# Reading an antibody interface on a NIPSNAP family protein

A proline, its side chain looped back onto its own backbone, sits at the start of a helical stretch in our target, a NIPSNAP family containing protein from a Chloroflexota bacterium. That stretch, its flanking loop residues and a second helix make up the site. Our binder is an antibody Fv.

Target sequence: MTATELRDYLIAEGALEQFVEEWRRGVVPLRRAHGYRIDAAWTIPEERRFVWLLSLDVEPAAWEARNDAYYADPVRESLDPDPARLIESQRRALVRPVDF

Starting design: VH: DVQLQESGPSLVKPSQTLSLTCSVTGDSVTRKHWSWIRKFPGNRLEYMGYVTKRGSTHYNPSLKSRISITRDTSKNQYYLDLNSVTTEDTATYYCANLNGEYWGQGTLVTVSA VL: DIVLTQSPATLSVTPGNSVSLSCRASQSISAFLHWYQQKSHESPRLLIKYAEYLESGIPSRFSGSGSGTDFTLSINSVETEDFGMYFCQQNKEFPWTFGGGTKLEIK

In silico complex, binder last:
């Protein structure tokens, strides 16, 4: 059983490349250490957006509990710089695969 | 650039309190989690505890009744107090950020009568 | 407490050769394993975080691998500046703990 979440961030003006570097250095290793796969990540520079897919081998019902556990890890709050400060707004949604 | 520097006595008598200061420059003490780590003779390292950027403290259970970590945000410093020391507390004491990216130079504290 | 066992205790090597240092955890720590170098009279220096991620400013001849209980630090083509102590450290469960260290010395 695999759950996948799409995350779509609007990034502060002029900060997209900075966000990507901070995300790569801090968020990627920590998410992976917590058992996540990072399936894909993209930028849409003309819209200042960063879009990525994040997965766990869990039932969808367990997703929020695992996400809460990630943010309860004191290491997450200790990220410095913390790329989350560069996010103006965000949307997240569990997604389902479509066969083709 | 973050820099850390330990200060305090190099000699403490048994049963006294060992008190050390870590001076932080290049960042605010309220922006990171801060740790105390010590290295015993024989190269054994011990993670003593840390204080979060929000001020909560977490102590190694082996030290819990003896250790206190506090901060002074106006001086941009954080502190270690270790009560009731014995010769077994002789070690080099380091301040560091929680993730180990920045360390002080270390200070040797000898506990001896 | 999670015990980290490092082996060998001492590793003698001629500069230019490659070496691997082992760290084994008493229970699974996922990838919550970090590597430090400490030279004489210096503070520890973070080399590798989360088993495999090289810290900024660390030469690419250093690499790390492993997950669960068995971890390896590799140094490809050892240089004279690499001699010193190496420690692994876990932060999966508090209290966070260090391994006993491996001394890397000139052969």
């Amino acid at each position: 059983m695999t759950a996948t979440e799409l995350r779509d961030y609007l990034i502060a003006e002029g900060a997209l490349e900075q966000f990507v570097e901070e995300w790569r250095r801090g968020v990627v290793p920590l998410r992976r250490a917590h058992g996540y796969r990072i399936d894909a990540a993209w930028t849409i520079p003309e819209e200042r957006r960063f879009v990525w897919l994040l997965s766990l081998d869990v039932e969808p019902a367990a997703w929020e509990a695992r996400n809460d556990a990630y943010y309860a890890d004191p290491v997450r709050e200790s990220l410095d710089p913390d790329p989350a400060r560069l996010i103006e707004s965000q949307r997240r949604a569990l997604v389902r695969p479509v066969d083709f | 650039d973050v820099q850390l520097q330990e200060s305090g006595p190099s000699l403490v008598k048994p049963s006294q309190t060992l008190s050390l200061t870590c001076s932080v420059t290049g960042d605010s003490v309220t922006r990171k989690h801060w740790s105390w780590i010590r290295k015993f003779p024989g190269n054994r390292l011990e993670y003593m505890g840390y204080v979060t950027k929000r001020g909560s403290t977490h102590y190694n259970p082996s030290l819990k009744s003896r250790i206190s970590i506090t901060r002074d945000t106006s001086k941009n410093q954080y502190y270690l107090d270790l009560n009731s020391v014995t010769t077994e507390d002789t070690a080099t004491y380091y301040c560091a950020n929680l993730n180990g990216e920045y360390w002080g130079q270390g200070t040797l504290v000898t506990v001896s009568a | 407490d999670i015990v980290l066992t490092q082996s060998p205790a001492t590793l003698s090597v001629t500069p230019g050769n490659s070496v691997s240092l082992s760290c084994r955890a008493s229970q699974s720590i996922s990838a919550f394993l970090h590597w430090y170098q400490q030279k004489s009279h210096e503070s520890p220096r973070l080399l590798i975080k989360y088993a495999e991620y090289l810290e900024s400013g660390i030469p690419s001849r250093f690499s790390g691998s492993g997950s669960g209980t068995d971890f390896t630090l590799s140094i490809n083509s050892v240089e004279t500046e690499d001699f010193g102590m190496y420690f692994c450290q876990q932060n999966k469960e508090f209290p966070w703990t260090f391994g006993g260290g491996t001394k890397l010395e000139i052969k």

Every structure and binding outcome here is computed, and none is measured. Binder residues are marked HC (heavy chain) or LC (light chain), and numbering runs sequentially along each chain rather than following an antibody scheme. Each mutant is compared with the working design, the best so far.

## HC H58T

Problem: HC H58, in CDR-H2, makes no lasting contact with the target. What is the net effect on binding of placing threonine there?

Solution: A predicted net gain, and this mutant becomes the working design. Threonine makes no lasting contact either, so the contacts do not explain the improvement.

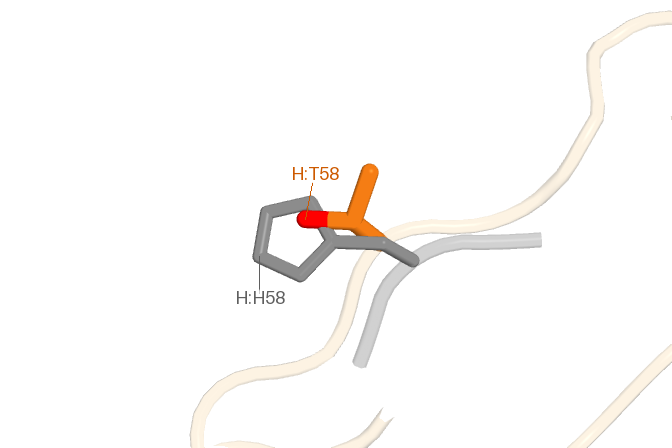
HC H58T has no target residue near enough to draw; close-ups show old side chains gray, new ones orange and target residues blue. Only one of the repeated predictions is pictured each time, with dashes for its possible hydrogen bonds; the text follows the consensus of the predictions, so the two can differ.

## LC Y50H

Problem: LC Y50, in CDR-L2, rests against target P29, L30 and A33. Does histidine leave affinity intact?

Solution: No, predicted affinity drops, and tyrosine stays. Histidine reaches target P29 and L30 but loses A33. Its smaller, polar ring probably covers this nonpolar helix face less well.

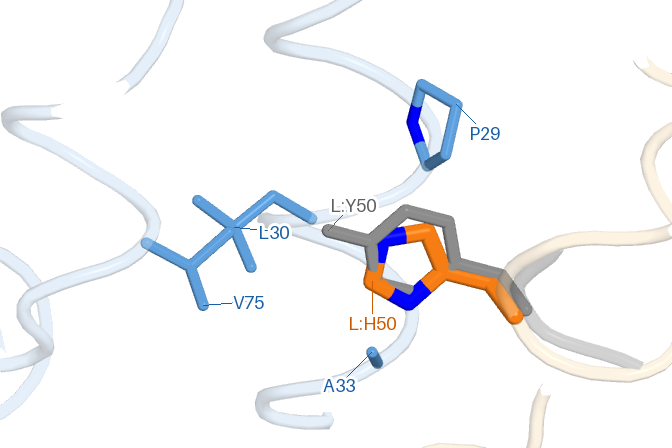
LC Y50H with target P29, L30, A33 and V75.

## HC R54S

Problem: HC R54, in CDR-H2, lies against target E77 and forms a salt bridge with it. Where does the serine mutant land relative to the working design?

Solution: On par in the prediction, so arginine remains. Serine gives up both interactions. Perhaps the charge pair earns little more than it costs to pull the charges from water.

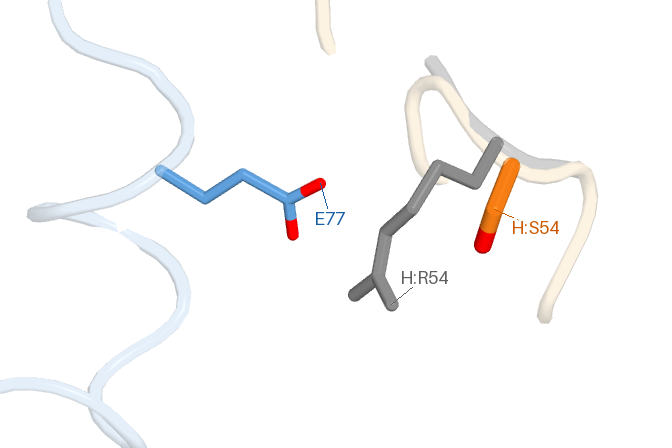
HC R54S with target E77.

## LC F32G

Problem: LC F32, in CDR-L1, presses against target A33 and H34. Choose one label for glycine here: beneficial, detrimental or neutral.

Solution: Detrimental, as modelled, and we keep phenylalanine. Glycine only grazes target A33, which now packs with LC S30 instead of LC A31, while HC L98 gains target P74. Lost packing or a more flexible loop could be responsible.

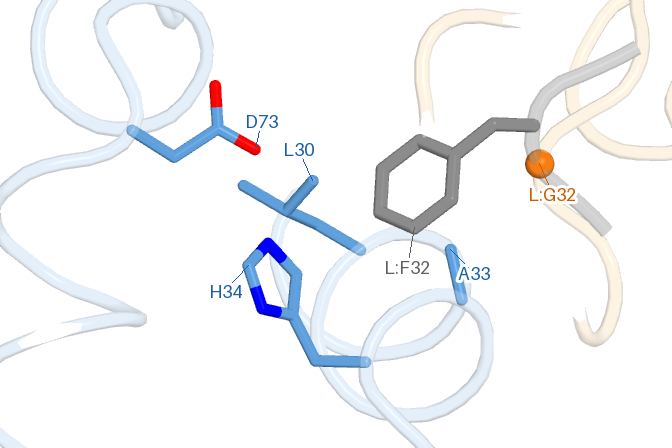
LC F32G with target L30, A33, H34 and D73.

## HC H33F and LC N91V

Problem: HC H33, in CDR-H1, hydrogen-bonds to the backbone of target P74 and leans on E77 and S78. LC N91, in CDR-L3, brushes target V75. Would you expect phenylalanine and valine, respectively, to loosen the binder's hold?

Solution: Yes, the predicted hold loosens, and the pair is set aside. HC F33 covers target P74, E77 and S78 without the hydrogen bond, and LC V91 has no stable contact. HC K53 and HC R54 stop packing against target E77, as does LC A31 against target A33. This mutant alone cannot assign the blame.

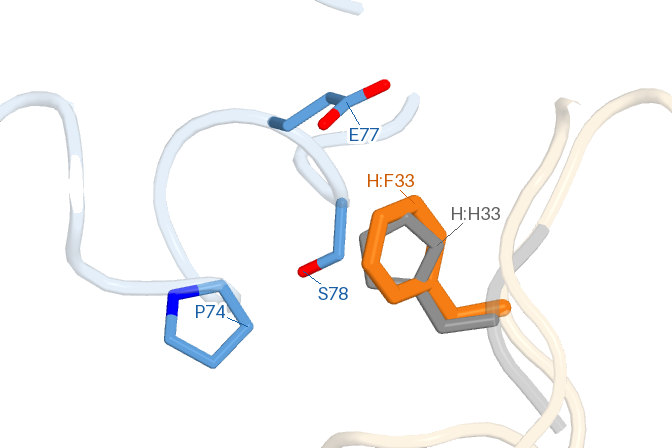
HC H33F with target P74, E77 and S78.

## HC H33F

Problem: Take HC H33 again, bonded to target P74 and resting on E77 and S78. Should phenylalanine alone be considered a downgrade?

Solution: No, it is a predicted upgrade, and we carry it forward. The ring spreads over target P74, E77 and S78, and HC K53 gains a hydrogen bond to the backbone of target L79, although it and HC R54 again lose packing with E77. Aromatic rings pair well with proline, which may outweigh histidine's lost bond. The comparison points to LC N91V as the previous mutant's liability.

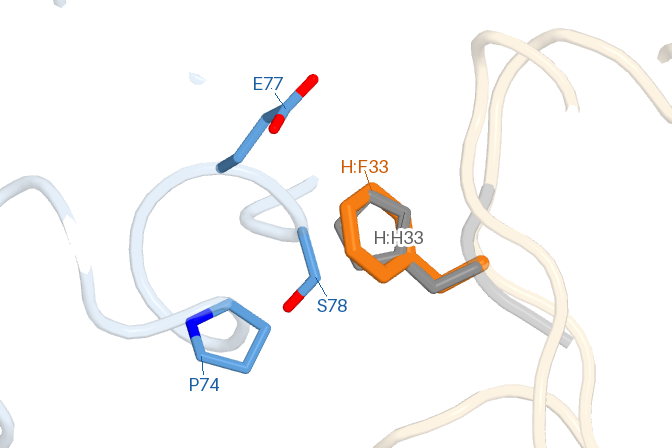
HC H33F with target P74, E77 and S78.

## LC S56N

Problem: LC S56, in CDR-L2, has no regular partner on the target. What is the net effect of asparagine?

Solution: No net effect on computed binding, so serine stays. Asparagine reaches target R25 and LC F32 gains target L30, but HC Y50 and LC W96 lose target P74. These shifts may cancel.

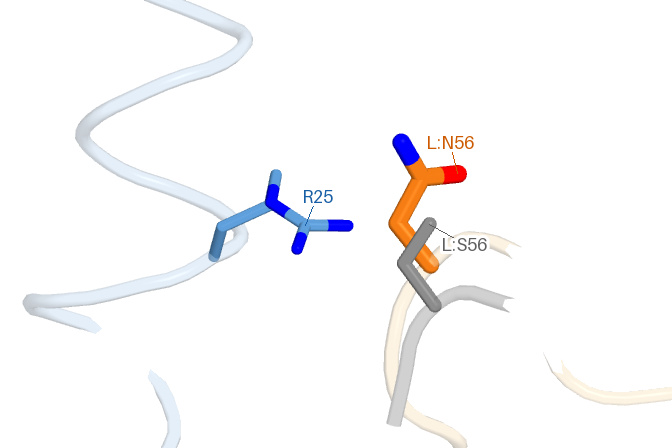
LC S56N with target R25.

## HC F33H and HC N99G

Problem: HC F33 covers target P74, E77 and S78, and HC N99, in CDR-H3, hydrogen-bonds to target S78. Do histidine and glycine leave affinity intact?

Solution: No, modelled affinity falls, and neither is kept. Histidine touches target E77 and S78 but misses P74, and glycine holds no contact. HC K53 trades its bond to target L79 for packing against E77. Reduced coverage of this helix plausibly hurts, though each substitution's share is uncertain.

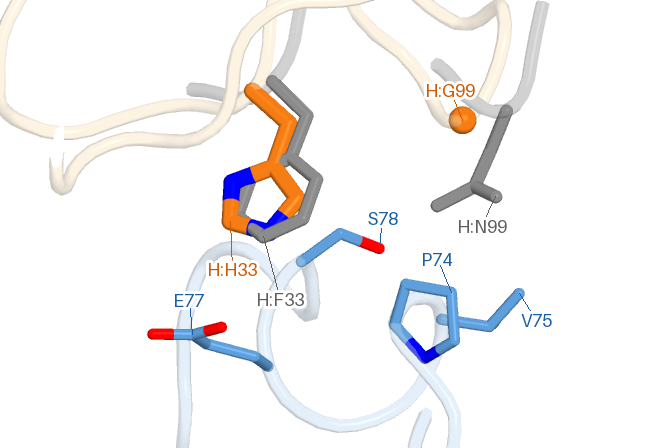
HC F33H and HC N99G with target P74, V75, E77 and S78.

## LC F32Y and LC Y50K

Problem: LC F32 meets target A33 and H34, while LC Y50 spans target P29, L30 and A33. Where does a mutant with tyrosine and lysine in their places land?

Solution: Far below the working design in the prediction, and it is dropped. Its placement on the target is too uncertain to read contacts from. Lysine's charge on a nonpolar patch is a reasonable suspect, but the added hydroxyl at LC 32 may also matter.

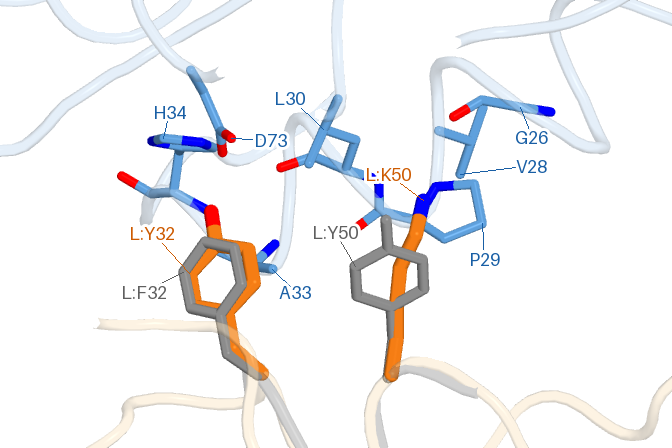
LC Y50K and LC F32Y, laid onto the earlier design's pose, with target residues including P29, L30, A33 and H34.

## HC F33H and HC N99M

Problem: HC F33 still sits on target P74, E77 and S78, with HC N99 bonded to S78. Is the histidine and methionine pair beneficial, detrimental or neutral?

Solution: Neutral, by prediction, and the working design stands. Histidine contacts the same residues and bonds to the backbone of target P74, while methionine settles against V75. HC K53 and HC R54 gain packing with target E77, and HC L98 with P74. HC K32 loses packing with target D80, and HC K53 its bond to L79.

Only HC 99 separates this mutant from the histidine and glycine pair, so methionine appears to suit the position better, perhaps through nonpolar contact with target V75.

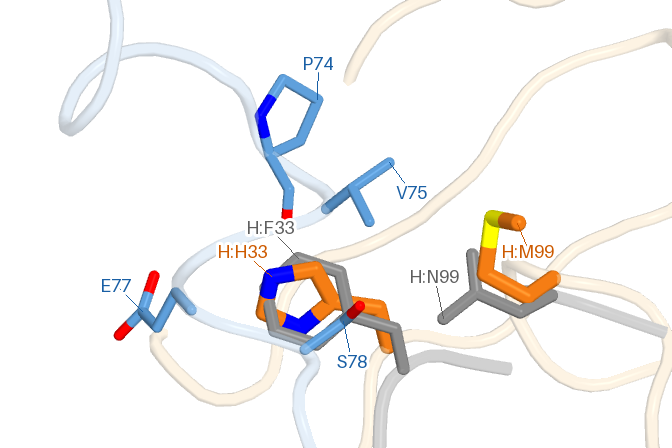
HC F33H and HC N99M with target P74, V75, E77 and S78.

## LC A51V

Problem: LC A51, in CDR-L2, makes no sustained target contact. Would you expect valine to loosen the hold?

Solution: No, the computed hold is essentially unchanged, and alanine remains. Valine also finds no partner, so its extra bulk probably lies outside the interface.

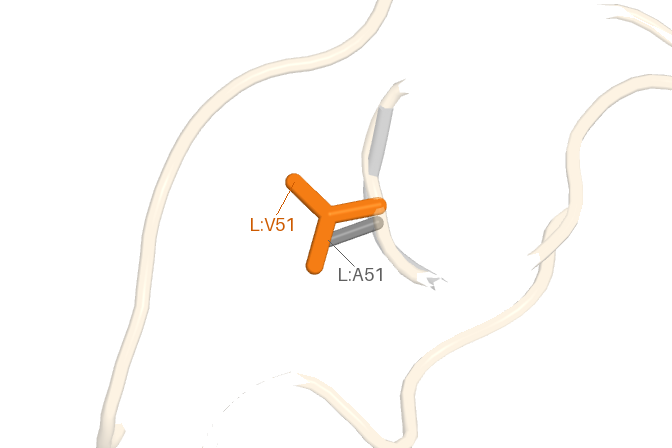
LC A51V, with no target residue near enough to draw.

## HC R31K and HC N99T

Problem: HC R31, in CDR-H1, skims target D80, and HC N99 hydrogen-bonds to target S78. Should the lysine and threonine mutant count as a downgrade?

Solution: No, an upgrade is predicted, and both substitutions join the working design. Lysine still only skims target D80, while threonine exchanges the S78 bond for packing against V75. This echoes methionine and suggests that the nonpolar contact helps, although neither substitution is tested alone.

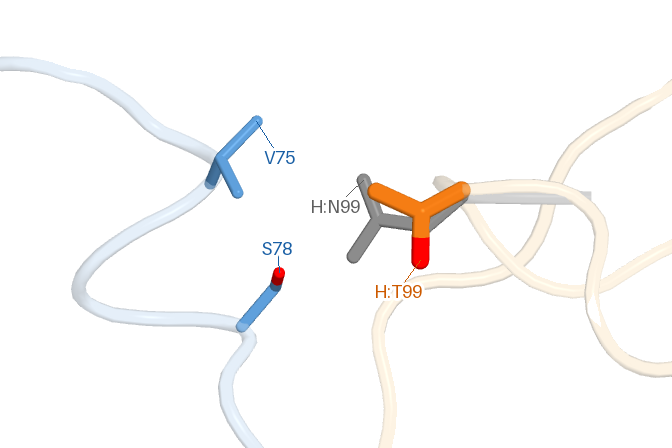
HC N99T with target V75 and S78.

## LC S30V

Problem: LC S30, in CDR-L1, lightly touches target A33. What is the net effect of valine?

Solution: A net loss in predicted binding, so serine stays. Valine's contact is just as slight, and LC A31 loses its packing against target A33. The branched side chain may disturb the loop.

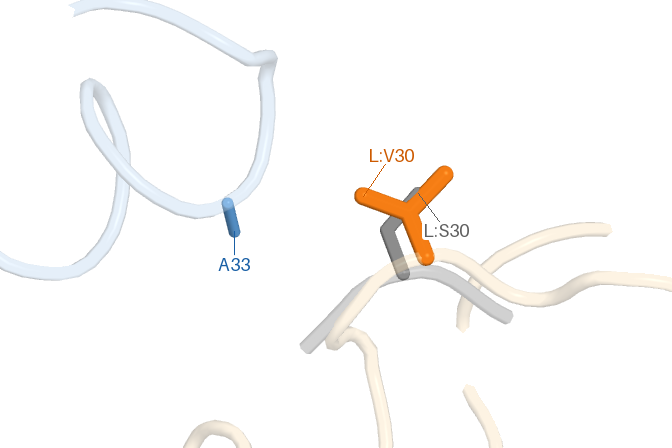
LC S30V with target A33.

## LC F32N

Problem: Return to LC F32, against target A33 and H34. Does asparagine leave affinity intact?

Solution: Yes, predicted affinity is intact, though the substitution is not adopted. Asparagine only grazes target A33, and LC A31 loses its packing there. Glycine sheds the same contacts yet fares worse, so flexibility now seems the likelier explanation for its result. Nor does losing the LC A31 contact seem enough to explain LC S30V.

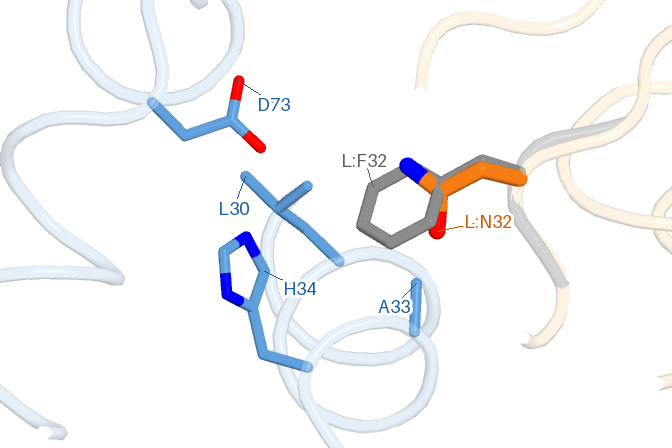
LC F32N with target L30, A33, H34 and D73.

## HC F33Y and LC N91F

Problem: HC F33 lies across target P74, E77 and S78, and LC N91 just reaches target V75. Where does the tyrosine and phenylalanine mutant land?

Solution: Far below the working design, as computed, and it is discarded. Tyrosine keeps the packing and adds a hydrogen bond to target E77, while LC F91 presses on target V75. These added contacts do not explain the loss. Both mutants that replace LC N91 fare worse, hinting at a structural role for asparagine, but tyrosine may share the blame.

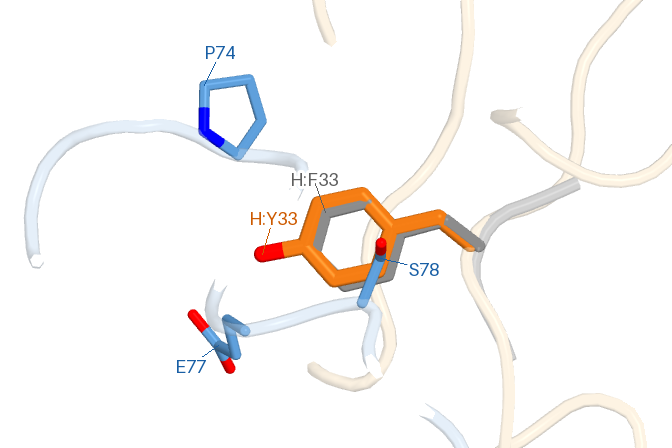
HC F33Y with target P74, E77 and S78.

## HC R31K, H33F, H58T and N99T together

The best design overall carries these four HC substitutions with an unchanged LC, and it is predicted to bind far better than the start.

Final design: VH: DVQLQESGPSLVKPSQTLSLTCSVTGDSVTKKFWSWIRKFPGNRLEYMGYVTKRGSTTYNPSLKSRISITRDTSKNQYYLDLNSVTTEDTATYYCANLTGEYWGQGTLVTVSA VL: DIVLTQSPATLSVTPGNSVSLSCRASQSISAFLHWYQQKSHESPRLLIKYAEYLESGIPSRFSGSGSGTDFTLSINSVETEDFGMYFCQQNKEFPWTFGGGTKLEIK

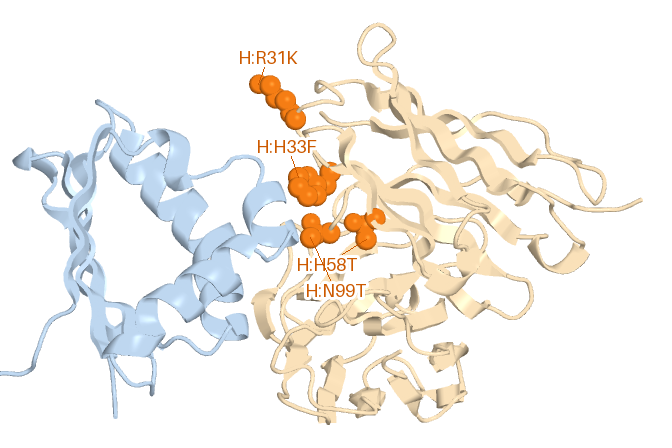
The final complex, with the target pale blue, the binder pale orange and side chains that differ from the start as orange spheres.

What, then, does this target want? Around target P74, the predictions favor phenylalanine at HC 33, with HC Y50 and LC W96 also meeting the proline. They appear to favor a side chain at HC 99 that packs against target V75, as threonine does alongside HC L98. Threonine at HC 58 helps for reasons the contacts leave open.

Polar contacts surround this patch in the model. HC K53 bonds to the backbone of target E77 and L79, HC K32 pairs with target D80, and HC R54 forms an apparently dispensable salt bridge with target E77.

On the other helix, the predictions favor tyrosine at LC 50 across target P29, L30 and A33, while LC Y53, never varied, contacts target P29 and R32. LC 32 accepts phenylalanine or asparagine. The predictions argue against glycine there, valine at LC 30 and histidine at LC 50, and, on evidence from paired substitutions, against lysine at LC 50 or nonpolar replacements for LC N91.